# Engineering a nanobody against a thioredoxin family protein

The target was a thioredoxin family protein from Actinomycetota, or possibly one domain of it: MDVELLYFDQCPHWRLADERLREALTAVGRADQSISYVQVDTAEDAAGSGFAGSPTILVNGRDPFRAPGPTPGGLSCRLFSTPNGLAGSPTVEQLSSVLR

The starting binder was a nanobody, numbered here sequentially along its chain: EVQLVESGGGLVQPGGSLRLSCAASRFEISKNQMYWVRQAPGKGLEWVSEISVFNGETKYPDSVKGRFTISRDNAKNTLYLQMNSLRPEDTAVYYCAALKISDDDDDDDDGGVYRGQGTLVTVSS

Predicted starting complex, target first:
Amino acid sequence: MDVELLYFDQCPHWRLADERLREALTAVGRADQSISYVQVDTAEDAAGSGFAGSPTILVNGRDPFRAPGPTPGGLSCRLFSTPNGLAGSPTVEQLSSVLR
Amino acid sequence: EVQLVESGGGLVQPGGSLRLSCAASRFEISKNQMYWVRQAPGKGLEWVSEISVFNGETKYPDSVKGRFTISRDNAKNTLYLQMNSLRPEDTAVYYCAALKISDDDDDDDDGGVYRGQGTLVTVSS
């Protein structure tokens, strides 16, 4: 399993997502899974990387939270739909579902 | 306290147009990442536009691209959504939303999102 966290440093919610991602990995019995961190600094970096705004979490090279259809690239802070409303990060439960 | 107040919703025929407004108080639209989202009856929230705080770039999903335009007036501290060629499937409560860029004092679970009360748009033939 490959797990990547793509982030733009000026969007601070990637730190919350990192914490939740680590908690979700532990909860699904994957506490030894390493996370690859990819800092995105420019629109050019974003264009080539599968980045859909900060944070982007890729599981085996795919974004499990990406809405159907084309997603615009570029430097942006990502907004997620969660059972509790709009948020800057997926919940631990959402992450656990995609990491099993 | 921060307030975002949406207005401009109403009943419109298919093919019609509406302009939504989001007036902000104690909050600077020009310094924050701004979005329009909508919720159709019995459905989840759907992102429909954003304007980047970093470079002013606007983005839309394919479902509204070419029909909706996000804009802002920094002097009036107001965000707009121009909606053209409206369809029945655009019927929803529309909210402006803001992601606070400088959320620095804790790592709480909602990530610093503000949202107004919404304005209802009904597109009916």

All structures and outcomes were computed predictions rather than measurements.

## 1. E50D and D109G

Judged against the starting binder, E50D with D109G conferred essentially no change in predicted binding. Binder E50, in CDR2, had hydrogen-bonded to target S76, whereas the shorter aspartate made no lasting contact. Position 109, in CDR3, merely went from grazing target R20 to grazing L16. The starting binder remained the running best.

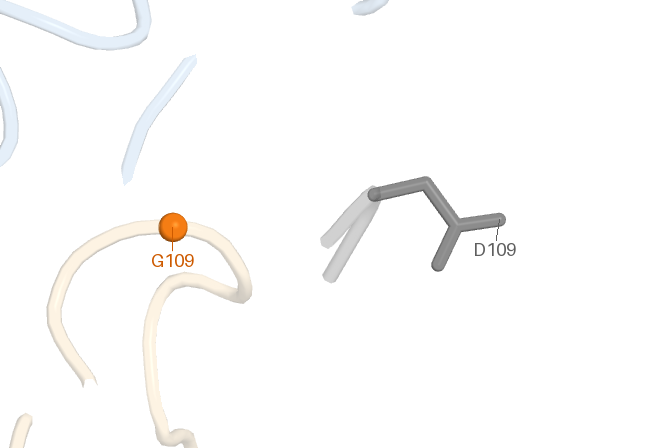
D109G, with the old binder laid onto the new pose and no target residue near enough to draw; close-ups show old side chains gray, new ones orange and target residues blue. Only one of the repeated predictions is pictured each time, with dashes for its possible hydrogen bonds; the text goes by what most predictions agree on, which may be fewer bonds.

## 2. D109G and D110E

For D109G with D110E, the predicted outcome was unchanged affinity. Binder G109 formed a backbone hydrogen bond with target G88, while position 110 stayed peripheral. Binder F54 and K59 gained contacts with target S76, but binder G111 lost its hydrogen bond to target H13. These shifts may have offset one another, and neither change was kept.

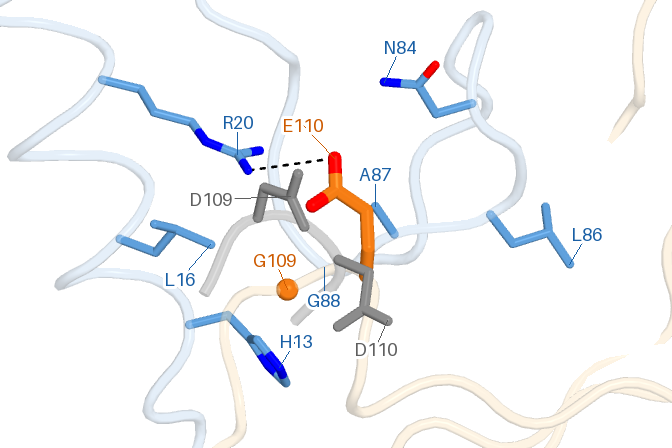
D109G and D110E with target H13, L16, R20, N84 and L86 to G88.

## 3. D109G

D109G alone had a neutral influence on modelled binding and was set aside. The glycine only brushed target L16, although binder Q33 gained packing against target C77. Comparison with mutant 1 suggested that the hydrogen bond from binder E50 was dispensable here.

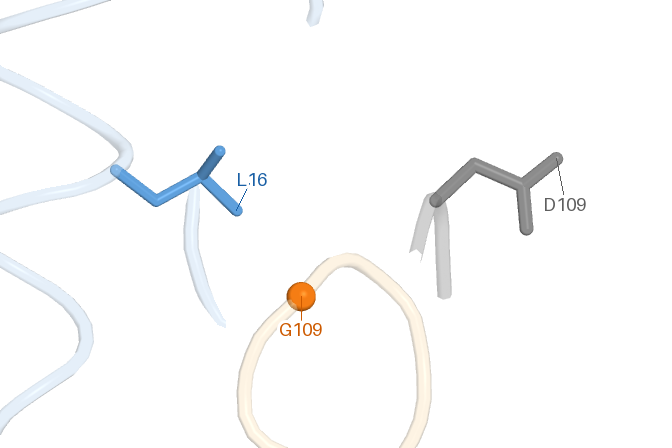
D109G with target L16, the old binder laid onto the new pose.

## 4. Q33V

Compared with the running best, Q33V conferred diminished predicted binding and was discarded. Binder Q33, in CDR1, had made only glancing contact with target S76 and C77, yet the mutant could not be placed reliably on the target. A branched, nonpolar residue may have suited this position poorly, but the uncertain structure left the cause open.

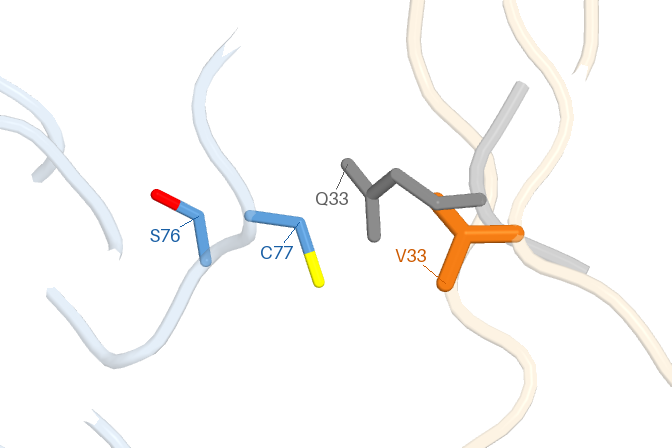
Q33V with target S76 and C77.

## 5. L99V and D105G

For the CDR3 changes L99V and D105G, the prediction was a gain of affinity. Binder L99 had packed against target H13, C77 and L79. The smaller valine kept H13 and L79 and exchanged C77 for P12, while binder F54 gained contact with target L75. Position 105 had no stable contact before or after.

Valine may have let the surfaces settle together, or glycine may have helped by removing charge from the acidic CDR3; their effects were not separated. This mutant became the running best.

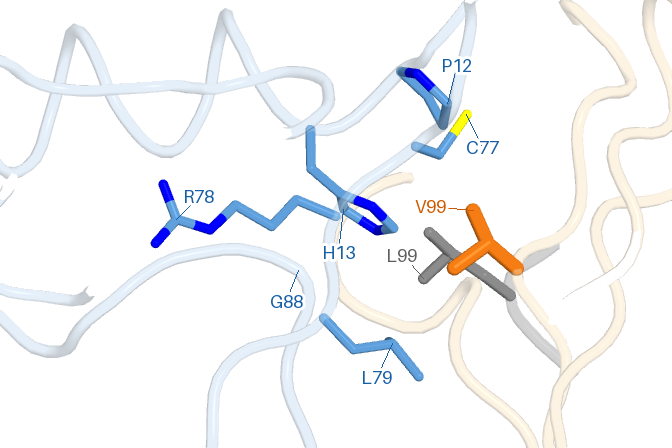
L99V with target P12, H13, C77 to L79 and G88.

## 6. Q33E and D109G

Together, Q33E and D109G disfavored predicted binding, and the pair was dropped. Binder E33 retained packing on target C77, bonded to its backbone and also reached S76, while binder G109 skimmed target L16 and R20. Binder V99 shifted from target L79 to C77. The added hydrogen bond may not have repaid the cost of drawing a charged group out of water.

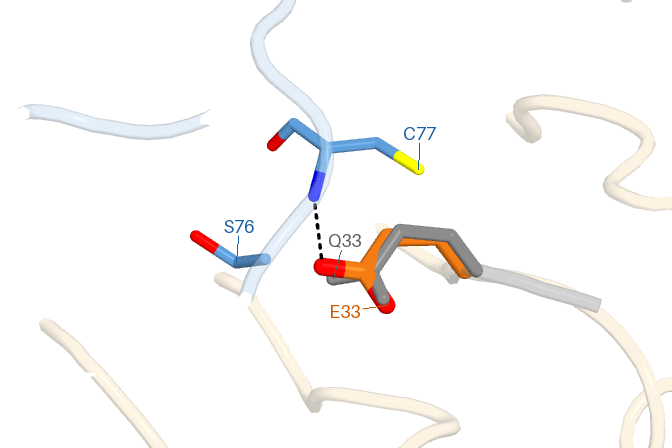
Q33E with target S76 and C77.

## 7. V113Y

Judged against the running best, V113Y conferred weaker predicted binding. Binder V113, in CDR3, had rested against target L79, L86 and A87. Tyrosine preserved these contacts and added a hydrogen bond to the backbone of target L86, so lost contacts did not explain the result. The ring may have been too bulky for this nonpolar patch, and valine was retained.

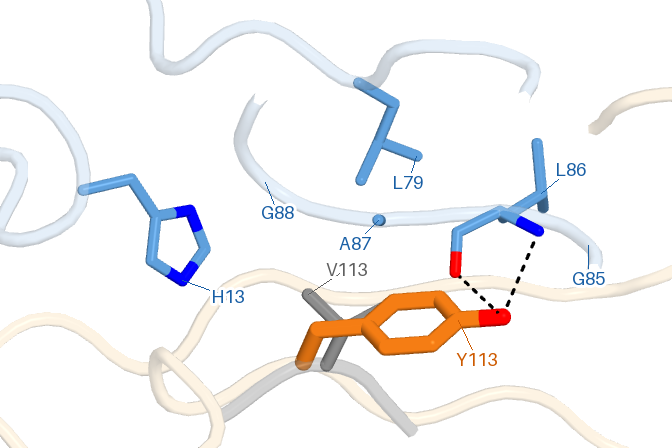
V113Y with target H13, L79 and G85 to G88.

## 8. K100F

The predicted outcome of K100F was a loss of affinity. Both lysine and phenylalanine at this CDR3 position scarcely reached target P12, so the ring found little to pack against. Meanwhile, neighboring binder V99 lost contact with target L79, suggesting an indirect disturbance of the loop. Lysine stayed.

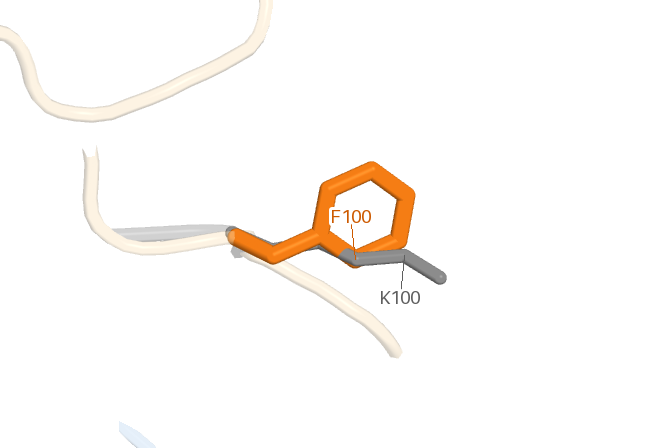
K100F, with no target residue close enough to draw.

## 9. V113F

V113F disfavored modelled binding and was not adopted. Phenylalanine kept valine's contacts with target L79 and L86 but lost A87. The binder backbone gained hydrogen bonds to target Q10 and R15, while binder F54, D62 and V99 lost packing on target Q10, P70 and L79, respectively. Such scattered shifts suggested that accommodating the ring displaced the binder.

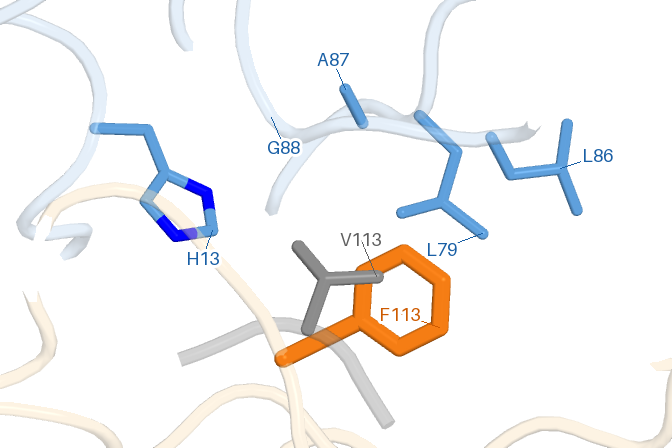
V113F with target H13, L79 and L86 to G88.

## 10. D109G

On a running best that now carried L99V and D105G, D109G conferred improved predicted binding and was carried forward. Neither aspartate nor glycine held a steady target contact, so the benefit may have come from the charge or flexibility of CDR3.

The same change had been neutral in mutant 3, showing that its effect depended on the surrounding sequence. The result also implicated Q33E in the decline of mutant 6, which differed from this one only at that position.

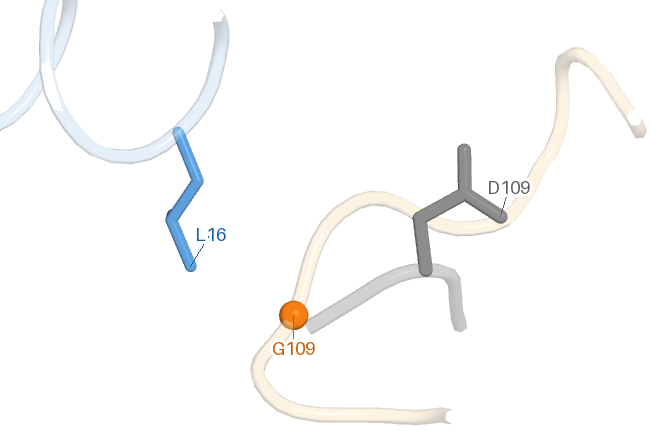
D109G with target L16, the old binder superimposed on the new pose.

## 11. Q33E and V99L

For Q33E with V99L, the prediction was a large loss of affinity. Binder residue 33 moved from target S76 to C77, packing against it and bonding to its backbone. The restored leucine kept target H13 and C77 but lost P12 and L79, and binder E50 lost its bond to target S76. Glutamate had already appeared unfavorable, and poorer packing by leucine may have compounded the cost. Both changes were discarded.

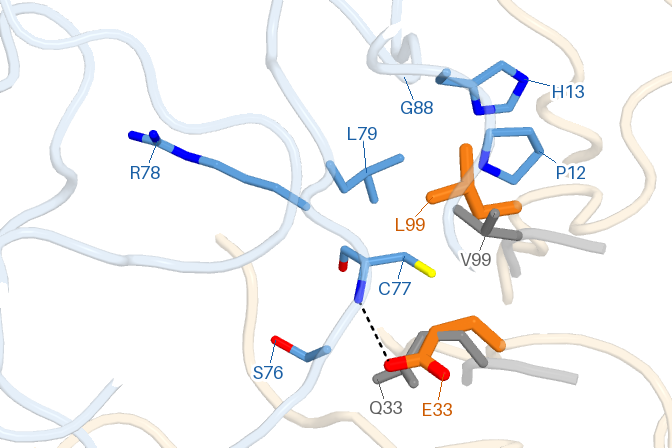
Q33E and V99L with target P12, H13, S76 to L79 and G88.

## 12. Y35N and I101V

Y35N in CDR1 with I101V in CDR3 disfavored predicted binding, and neither was kept. Binder Y35 had packed against target L79 and hydrogen-bonded to the C77 backbone; asparagine, probably too short, kept only the packing. Position 101 remained in light contact with target Q10, P12 and C77. Binder Q33 gained packing and a hydrogen bond with target C77, while binder V99 lost target P12. The cost could not be assigned to either change alone.

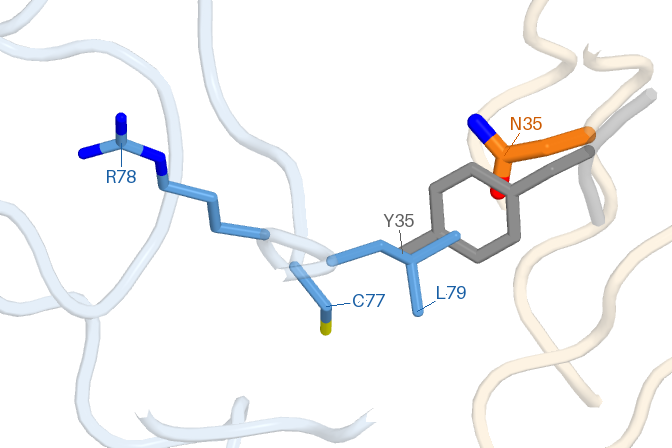
Y35N with target C77, R78 and L79.

## 13. Y35H

Judged against the running best, Y35H conferred improved predicted binding. Histidine preserved both the hydrogen bond to the target C77 backbone and the packing on L79, and binder Q33 and I101 now also packed against target C77. The smaller ring plausibly offered the reach that asparagine lacked while leaving its neighbors more room than tyrosine had. This mutant became the running best.

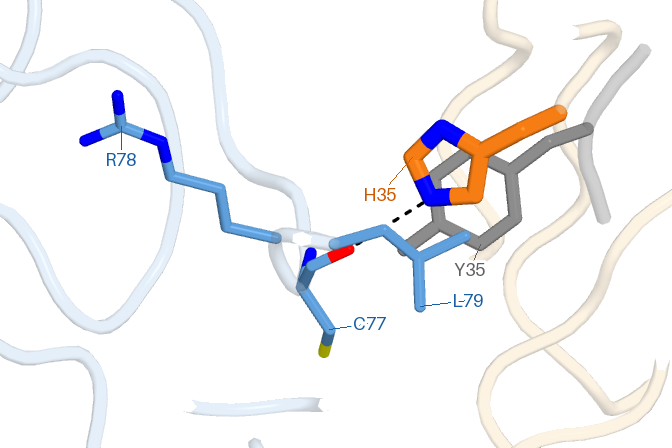
Y35H with target C77, R78 and L79.

## 14. Q33W and V113N

For Q33W with V113N, the computed outcome was a steep loss of affinity. Binder Q33 had lain against target S76 and C77, and binder V113 against target L79, L86 and A87. The mutant had no trustworthy bound arrangement, so its contacts were unknown. Bulk at 33 and polarity at 113 were both plausible causes, and the pair was dropped.

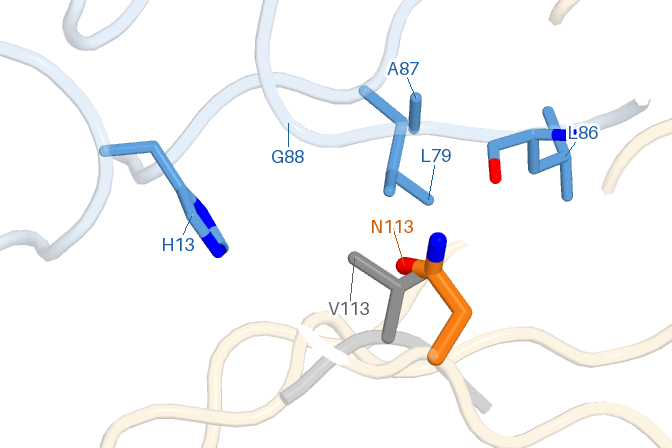
V113N with target H13, L79 and L86 to G88, the mutant laid onto the earlier design's pose.

## 15. F54W and I101K

F54W with I101K strongly disfavored predicted binding. Binder F54, in CDR2, had covered target F8, Q10, C11 and L75 to C77, and tryptophan kept all but Q10. Lysine at 101 gave up packing on target C77 and only grazed P12, where binder S102 replaced V99 as a packing partner. Either the larger ring or the new charge could have spoiled the fit. Neither change was retained.

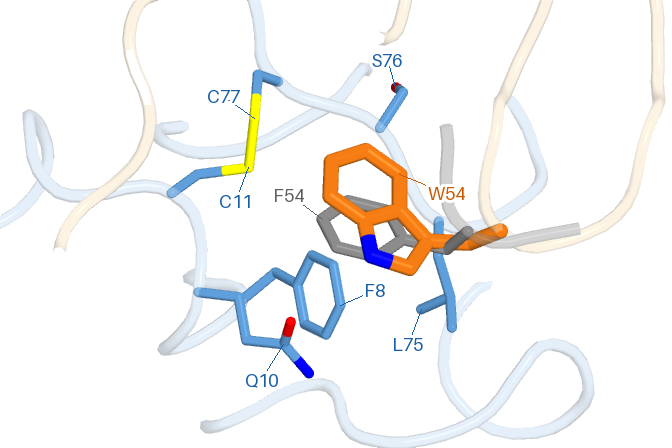
F54W with target F8, Q10, C11 and L75 to C77.

## 16. E57T

Relative to the running best, E57T conferred no appreciable change in predicted binding. Binder E57, in CDR2, had only brushed target G74, and threonine made no persistent contact. The position appeared to contribute little, and glutamate was left in place.

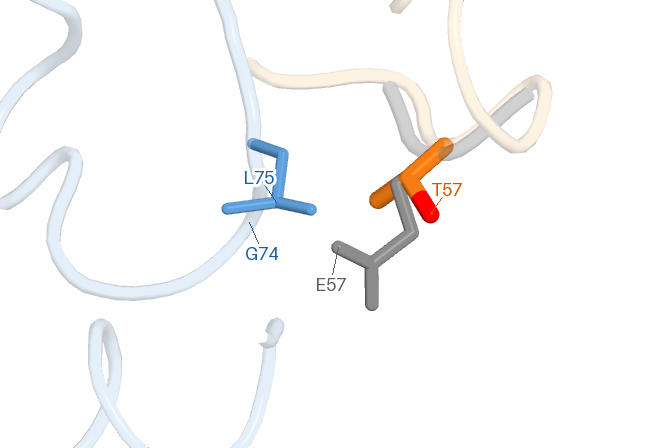
E57T with target G74 and L75.

## 17. V113M

The predicted outcome of V113M was a large loss of affinity, so valine stayed. Methionine maintained contact with target L79, L86 and A87 and extended to H13, leaving the loss unexplained by contacts alone. Together with the tyrosine and phenylalanine mutants, it suggested that this patch preferred a compact side chain.

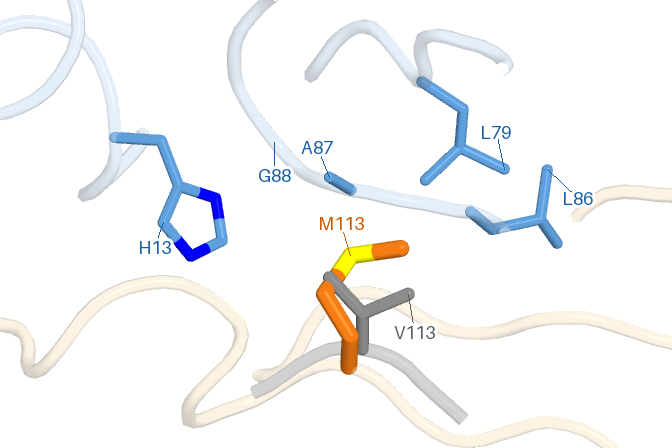
V113M with target H13, L79 and L86 to G88.

## 18. S52N

S52N, within CDR2, strongly disfavored modelled binding and was rejected. Serine and asparagine both hydrogen-bonded to the backbone of target L75. However, binder F54 lost packing on target C11 and C77, and binder I101 also lost target C77. The longer side chain may have preserved its own bond by pushing nearby residues away from the target.

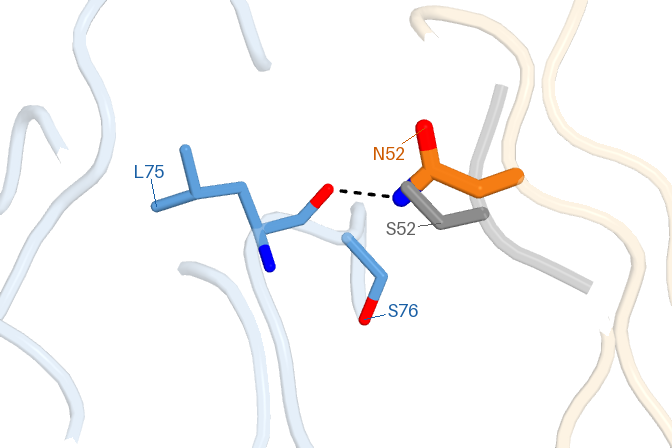
S52N with target L75 and S76.

## 19. V99Y

Judged against the running best, V99Y conferred greatly diminished predicted binding. Tyrosine kept valine's contacts with target P12, C77 and L79, added C11 and H13, and bonded to the H13 backbone. Binder I101, however, lost its packing on target C77. The extra contacts may have reflected crowding more than a good fit, and valine was retained.

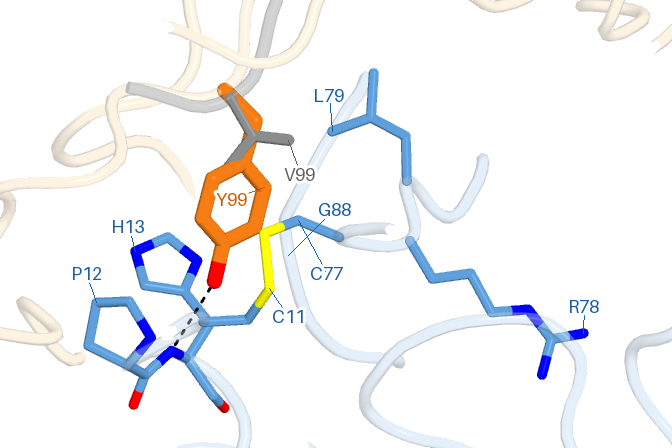
V99Y with target C11 to H13, C77 to L79 and G88.

## The final design and what the predictions favored

The best design overall carried Y35H, L99V, D105G and D109G. Its interface was modelled with confidence, and its predicted binding was far better than that of the starting binder.

Its sequence was: EVQLVESGGGLVQPGGSLRLSCAASRFEISKNQMHWVRQAPGKGLEWVSEISVFNGETKYPDSVKGRFTISRDNAKNTLYLQMNSLRPEDTAVYYCAAVKISDDGDDDGDGGVYRGQGTLVTVSS

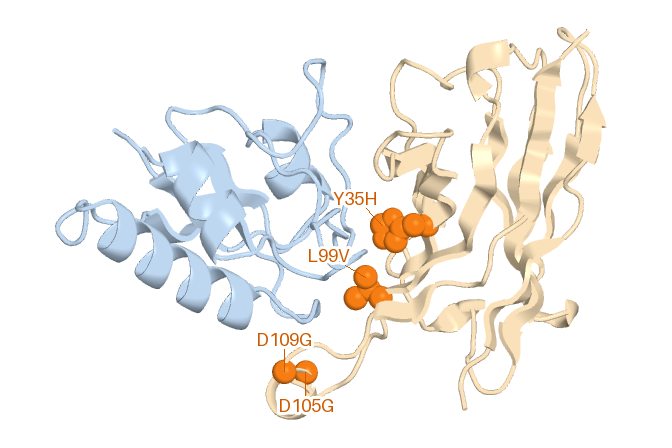
The final complex, with the target pale blue, the binder pale orange and side chains that differ from the start as orange spheres.

The predictions favored a binder that fitted closely around the target loop from L75 to L79. Binder S52 and H35 hydrogen-bonded to its backbone, with a small serine preferred at 52 and a modest polar ring at 35. Uncharged Q33 packed against target S76 and C77. Binder E50 also bonded to target S76, although that bond had appeared dispensable in the starting design.

For nonpolar packing, the models favored compact valines at binder position 99, against target P12, C77 and L79, and at 113, against target L79, L86 and A87. Binder F54 bridged the target loops bearing C11 and C77, and binder I101 touched target C77, although their individual importance was not isolated. The binder's G111 backbone bonded to target H13, and framework L45 and R115 packed on target L86. Away from these contacts, glycine at binder position 109 helped once L99V and D105G were present.

The predictions argued against large side chains at binder positions 99 and 113, asparagine at 52, glutamate or valine at 33, and phenylalanine at 100. Added contacts often accompanied weaker predicted binding, and the favored side chains were generally those that reached the target while leaving their neighbors room to pack.